Designing a minibinder against PTS cellobiose transporter subunit IIA

The target, PTS cellobiose transporter subunit IIA from Erysipelotrichaceae: MLEIHSGDARTFAFQALQYAKKNDPEKARQMMEQSGQALLEAHQAQTALLSAEADGQNPEINVLLIHAQDHLMTSMLAQEMIGEMMEMYEQFNTHDKEEEQ

The starting design, a 65-residue minibinder: MSLKEIVQEVIESLMKEARSKGIKENDPDMQSLNELKKVADKTDSPILLILVLGELYYVFVQINK

Predicted complex (target, then binder):
Amino acid sequence: MLEIHSGDARTFAFQALQYAKKNDPEKARQMMEQSGQALLEAHQAQTALLSAEADGQNPEINVLLIHAQDHLMTSMLAQEMIGEMMEMYEQFNTHDKEEEQ
Amino acid sequence: MSLKEIVQEVIESLMKEARSKGIKENDPDMQSLNELKKVADKTDSPILLILVLGELYYVFVQINK
């Protein structure tokens, strides 16, 4: 479940980048919003697992918790980097429109 | 200063920053900080405290967007 939400966040972010490359900022924004929601859900799932572990419920899942957090952090980094790339494409597209005038 | 105390101070600092930016108590970011505070208060595990710091980085990024 947690890895599914983190993977969805990365997939949606890369889809947003593709739409930005095609100069479709509305779909790019929609995909980044879905990416953000998936990342929030992954964070909430991880927080719930940390709470359960702190209560002593699942001490044998520590390796899974570490792996899940690594997956979450790399997905968050990918989302941040893709966001910067989307901003760059937006600036390029604005410049192209101004030069056509 | 212990790892636990460091984590607790980071949480309090993030709560102050979030409130200064007008983030409401029912906002998911504030709710996350409250849940992470409960985790940090319950455990002395260095592994869990480091994992809490990882989730706190997520919250830090969100409140500074």

The site is a helical surface where the target's polar H43, Q46, T47 and Q69 lie among its hydrophobic L39, L50, L65 and M76. Binder helix 2 presents S32, L36, V39 and K42, while helix 3 presents L48, L51, E55, Y57, Y58 and V61. All structures here are computed, so every effect on binding is a prediction rather than a measurement. Each round edits the best design so far, called the parent, and edits always refer to the binder.

Problem 1. What do V39I in helix 2 and E55R in helix 3 do to the starting design?

Solution. The variant is predicted to bind better and becomes the parent. I39 keeps valine's contacts with target L50 and S51. R55, like the glutamate, hydrogen-bonds to target H43 and Q69, but also reaches target L72. Elsewhere, binder E35 meets target T47 and binder Y57 bonds to target E80, while binder V61 leaves target M76. The larger side chains may fill the interface better, though neither can be credited alone.

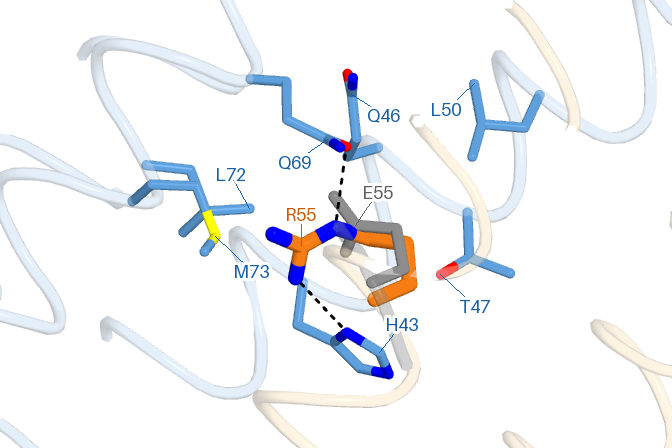
E55R near target H43, Q69 and L72, with the old side chain gray, the new one orange and target residues blue. These views use one predicted model apiece and draw its polar contacts as dashes; the text counts only contacts that most of the models share.

Problem 2. How does the parent fare with I39H and L48V?

Solution. The predicted loss is large. I39 rests against target L50 and S51, and L48 against target L50, A54 and I61, but the variant cannot be placed reliably. A polar ring and a shorter side chain probably cover this largely hydrophobic patch poorly.

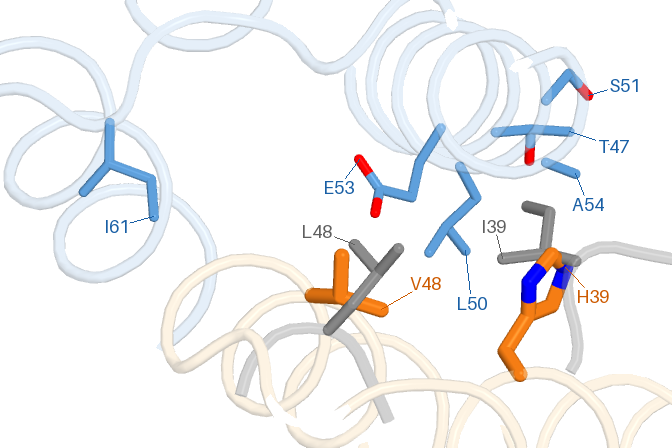
L48V and I39H beside target L50, S51, A54 and I61.

Problem 3. What follows from L51P and Y58Q, both in helix 3?

Solution. Binding is predicted to be far worse, with no dependable pose. In the parent, L51 touches target L50, L65 and Q69, and Y58 covers target L39, H43 and M76. Proline may distort the helix, and glutamine offers less nonpolar surface, so either could be responsible.

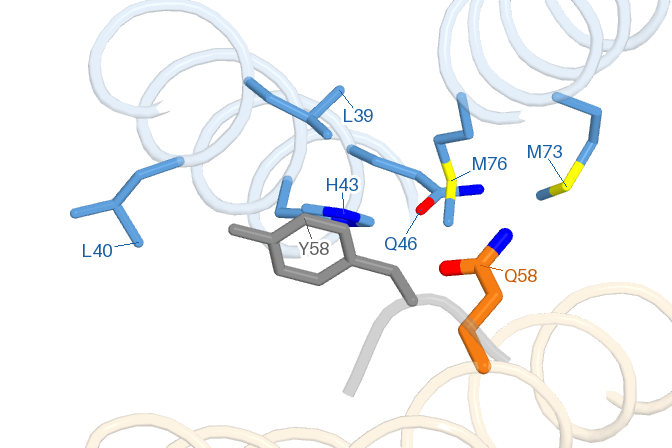
Y58Q with target L39, H43 and M76.

Problem 4. Suppose the edits are L36R and R55L. What happens?

Solution. They bring a predicted loss. R36 hydrogen-bonds to target T47, where leucine had packed. L55 lies against target Q46, L50 and Q69 but cannot make arginine's hydrogen bonds to target H43 and Q69. Binder S32 also loses its bond to target H43. Leaving these polar groups without partners may outweigh the new bond.

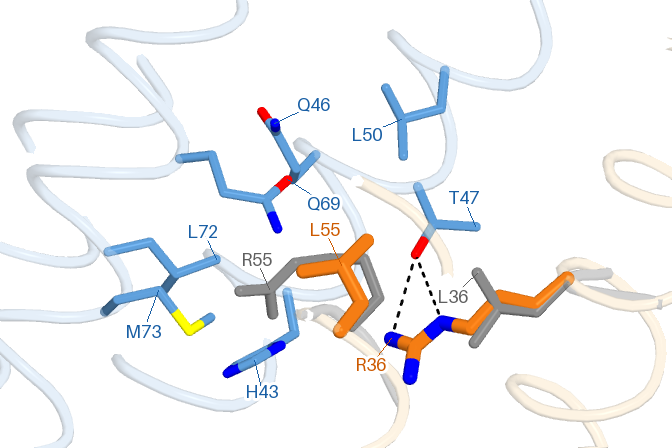
R55L and L36R among target H43, T47, L50 and Q69.

Problem 5. What is the effect of R55D with Y57F?

Solution. This design is predicted to bind worse, and its position on the target is uncertain. Aspartate may be too short to bridge target H43 and Q69 as R55 does. Phenylalanine keeps the ring of Y57 but lacks a hydroxyl to bond with target E80.

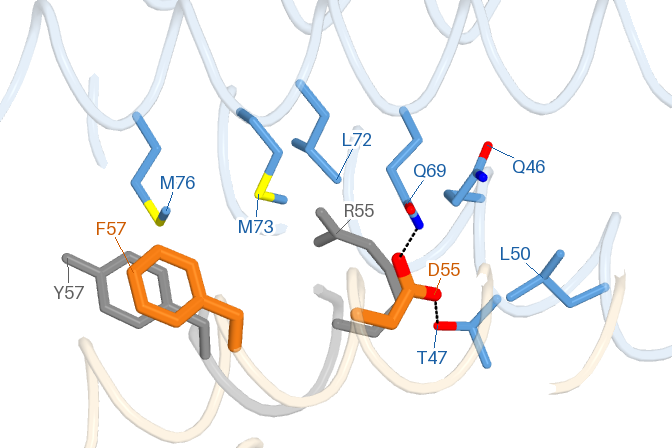
R55D and Y57F near target Q46, Q69, L72 and M76.

Problem 6. Helix 2 takes S32H and L36Y. How does binding respond?

Solution. A large loss is predicted. The small S32 hydrogen-bonds to target H43, and L36 sits against target T47. Rings at both positions could crowd the target helix, although the variant yields no trustworthy pose to confirm this.

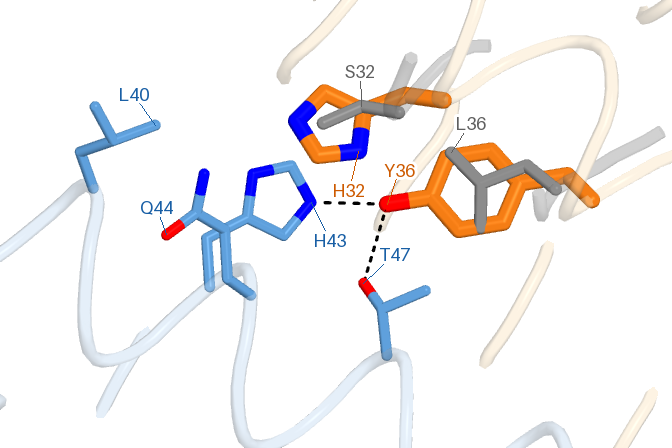
S32H and L36Y facing target L40, H43, Q44 and T47.

Problem 7. What comes of pairing S32E with Y58F?

Solution. The pair is predicted to bind far worse, and its contacts are unresolved. Phenylalanine could in principle keep tyrosine's packing with target L39, H43 and M76. Suspicion therefore falls on the larger, charged glutamate beside target H43, but the round does not separate the edits.

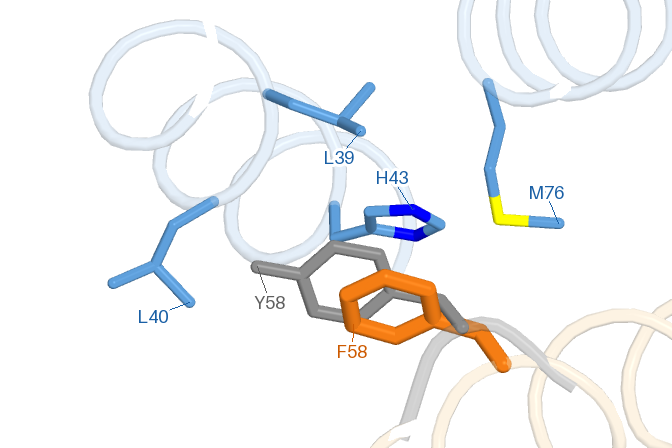
Y58F beside target L39, L40, H43 and M76.

Problem 8. How do L36H and I39R, a helical turn apart, compare with the parent?

Solution. They give a large predicted loss and no reliable arrangement of the complex. L36 and I39 lay nonpolar side chains along target T47, L50 and S51. Burying a polar ring and a charge there is probably costly.

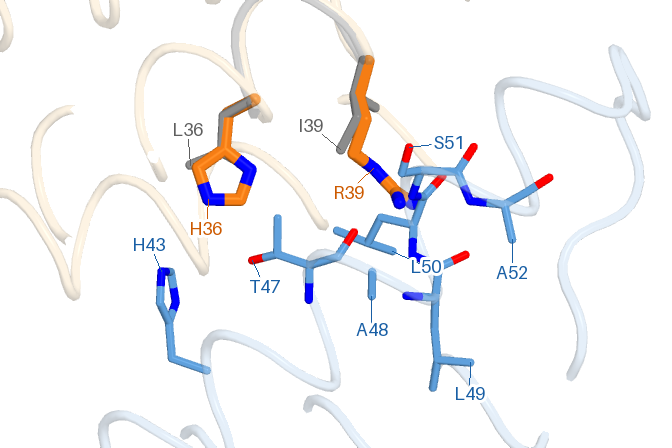
I39R and L36H near target T47, L50 and S51, with the variant laid onto the parent's pose.

Problem 9. What results from L36N in helix 2 and V61Y late in helix 3?

Solution. Predicted binding is far worse. L36 contacts target T47, whereas V61 only grazes target E80. Asparagine may weaken the former contact, and tyrosine may be too bulky for its place, but with the variant's pose unsettled both ideas are conjecture.

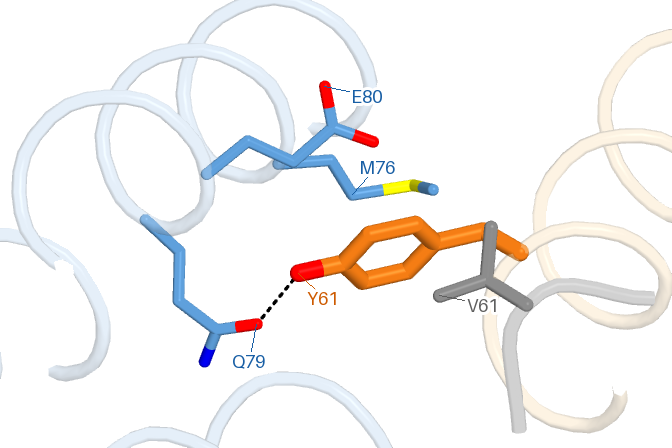
V61Y with target M76, Q79 and E80.

Problem 10. What if Y58Q comes with K65Q, at the binder's tail?

Solution. The result is a large predicted loss, without a convincing pose. K65 hardly reaches target Q79, so giving up the Y58 ring against target L39, H43 and M76 is the likelier cause. Round 3 agrees, though it too carries another edit.

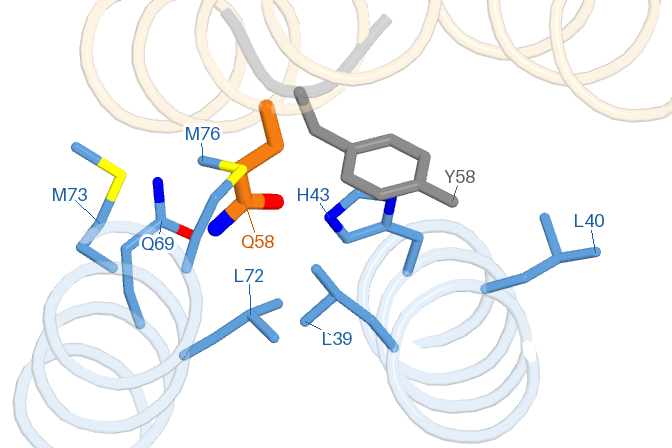
Y58Q among target L39, H43, L72 and M76.

Problem 11. How does the design do with V7A in helix 1 and R55E?

Solution. It is predicted to bind worse and cannot be positioned with confidence. V7 has no lasting contact with the target, while R55E restores the starting residue, which did not reach target L72. This suggests that arginine contributes to the predicted gain in round 1, although V7A could affect the binder's own fold.

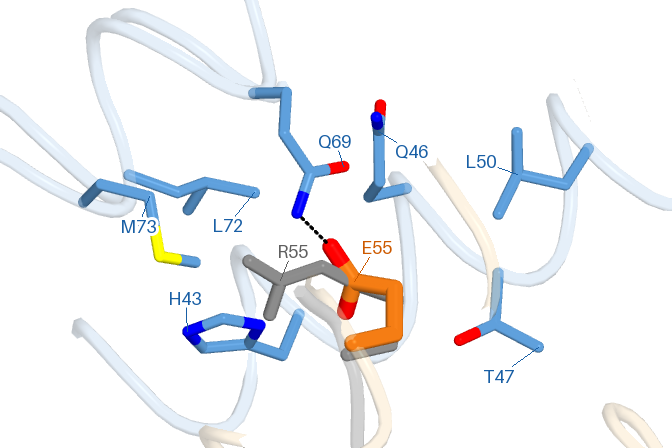
R55E near target H43, Q46, Q69 and L72.

Problem 12. What do K42I in helix 2 and L51M in helix 3 bring?

Solution. Predicted binding is about the same, so the parent stays. I42 touches target A54 and D55 but gives up lysine's salt bridge to the latter. M51 keeps leucine's contacts and adds target I61, while binder L48 slips off target L50. These changes may offset one another, or each may matter little.

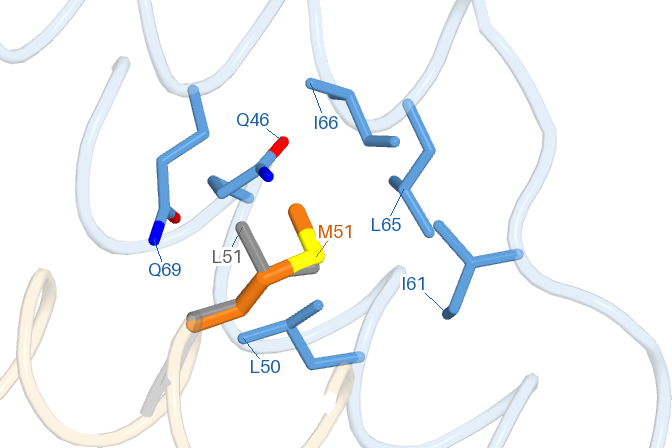
L51M beside target L50, I61, L65 and Q69.

Problem 13. Helix 3 takes L48Y and R55P. What is the outcome?

Solution. A loss is predicted, and the new contacts cannot be read reliably. Proline has no side-chain group to replace the bonds from R55 to target H43 and Q69, and it may bend the helix. Tyrosine may also fit less well than L48 against target L50, A54 and I61.

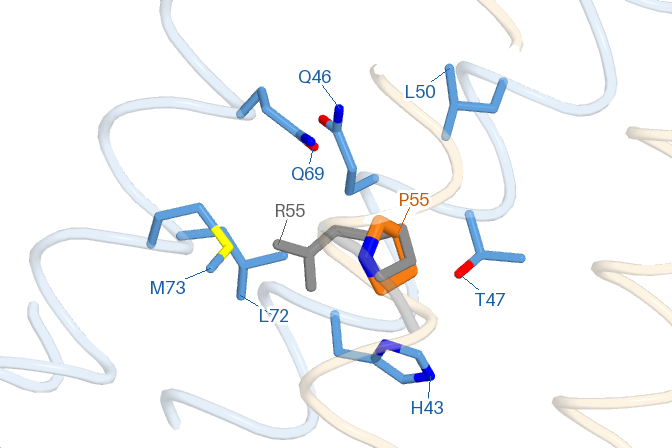
R55P with target H43, Q46 and Q69.

Problem 14. What happens with L48H and R55N at those same positions?

Solution. This variant is predicted to bind far worse, with no clear placement. Histidine brings polarity to the hydrophobic patch that L48 covers. Asparagine can form hydrogen bonds but, like aspartate, may lack the reach to join target H43 and Q69.

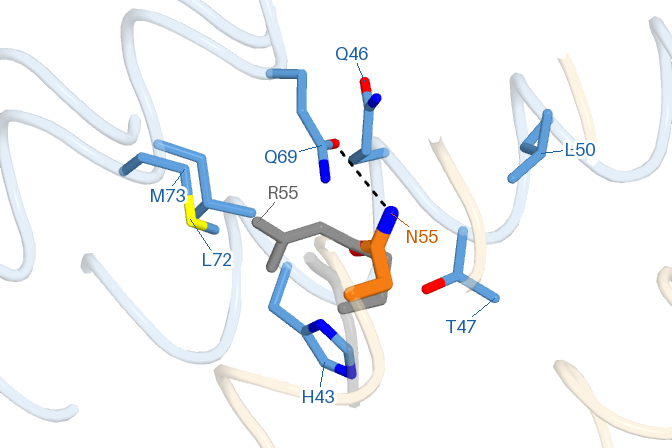
R55N among target H43, T47 and Q69.

Problem 15. How does the parent respond to R55Q and Y58I?

Solution. Predicted binding is essentially unchanged, and neither edit is kept. Q55 preserves the hydrogen bonds to target H43 and Q69 and adds bonds to target T47 and the H43 backbone. I58 trades target L39 for L72 and M73. However, binder E35 and L48 lose contacts, and the backbone of binder L51 loses its bond to target Q69, so the effects may cancel.

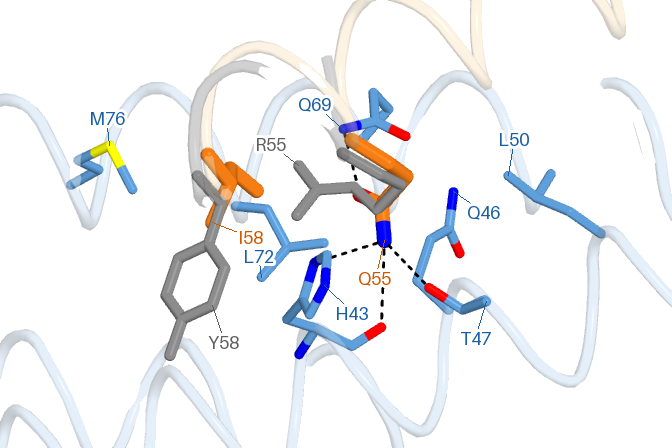
R55Q and Y58I near target H43, T47, Q69, L72 and M76.

Problem 16. What if R55Q comes with its neighbor G54L?

Solution. The predicted gain is large, and both edits pass into the new parent. Q55 forms the same hydrogen bonds as in round 15. G54 only brushes target Q69 and M73, whereas L54 rests against Q69. Some contacts go, including the bonds from binder L51 and Y57 to target Q69 and E80, respectively. Leucine may fill space and steady the helix better than flexible glycine. Round 15 also differs at position 58, however, so the comparison does not isolate G54L.

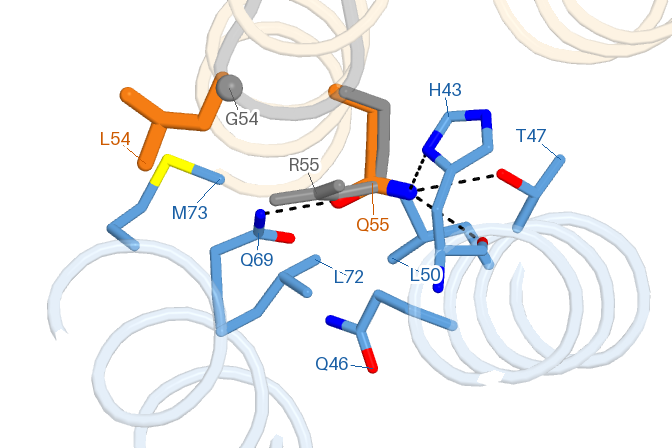
R55Q and G54L beside target H43, T47, Q69 and M73.

Problem 17. What do L36W and Q55H do to this parent?

Solution. They cause a large predicted loss and leave the pose in doubt. A rigid histidine ring probably cannot reproduce the bonds from Q55 to target H43, T47 and Q69. Tryptophan may also be too large for the place of L36 against target T47.

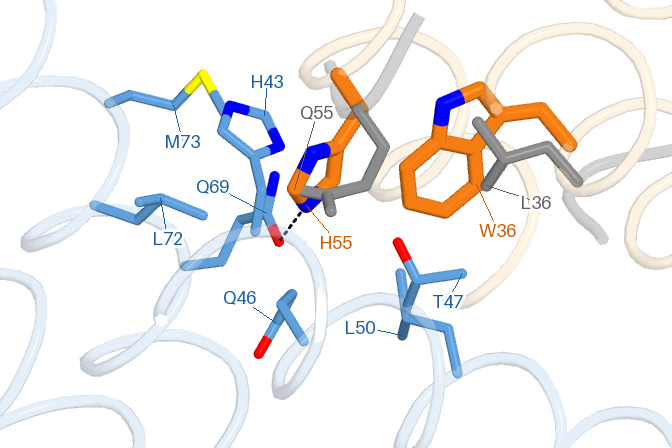
Q55H and L36W with target H43, Q46, T47 and Q69.

Problem 18. How does the design fare with D29Y in helix 2 and Y58L in helix 3?

Solution. It is predicted to bind better, and both edits are kept. D29 makes no consistent contact, but Y29 lies against target L40 and H43. L58 retains tyrosine's contacts with target L39, H43 and M76 and adds target L72. Broader nonpolar coverage plausibly explains the result, though each edit's share is unknown.

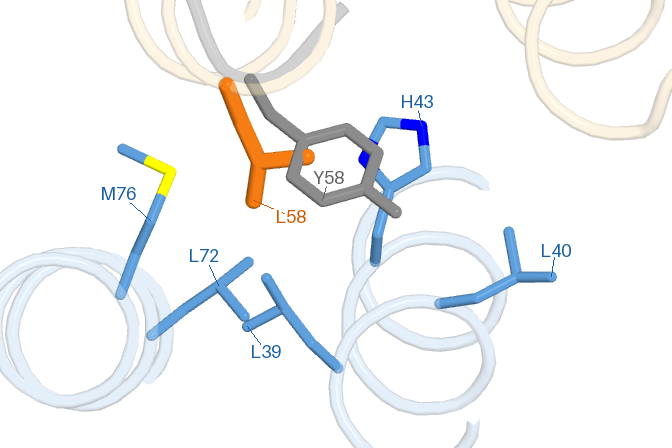
Y58L among target L39, L40, H43, L72 and M76.

The design from round 18 is the best overall and is predicted to bind far better than the start. It carries D29Y, V39I, G54L, E55Q (by way of arginine) and Y58L.

Its sequence: MSLKEIVQEVIESLMKEARSKGIKENDPYMQSLNELKKIADKTDSPILLILVLLQLYLVFVQINK

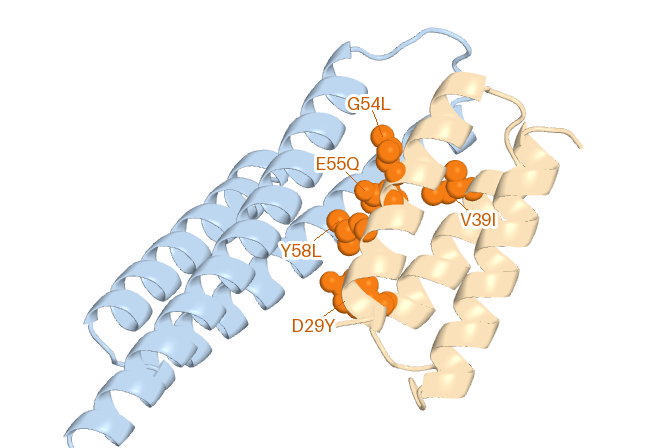
The whole final complex, with the target pale blue, the binder pale orange and the side chains that differ from the start as orange spheres.

The predictions favor a binder with a polar center and nonpolar packing around it, although the paired edits make each preference an inference. At the center, binder position 55 suits a side chain long enough to hydrogen-bond with target H43 and Q69. Glutamine, which also bonds to target T47, does best in the company of binder L54. Nearby, the favored designs keep a small S32 against target H43 and L36 against target T47.

On one side, the predictions favor aliphatic residues at binder positions 39, 48 and 51, covering target L50, S51, A54 and L65. Methionine at 51 is tolerated together with isoleucine at 42, so the salt bridge from binder K42 appears dispensable. On the other side, they favor binder Y29 over target L40 and H43, binder L58 against target L39, L72 and M76, and binder Y57 and V61 around target M76.

The changes to avoid, each seen only in pairs with predicted losses, are proline in helix 3, larger residues at binder position 32, rings or polar residues at 36, polar residues at 39 or 48, glutamine at 58, and short, cyclic or purely hydrophobic side chains at 55.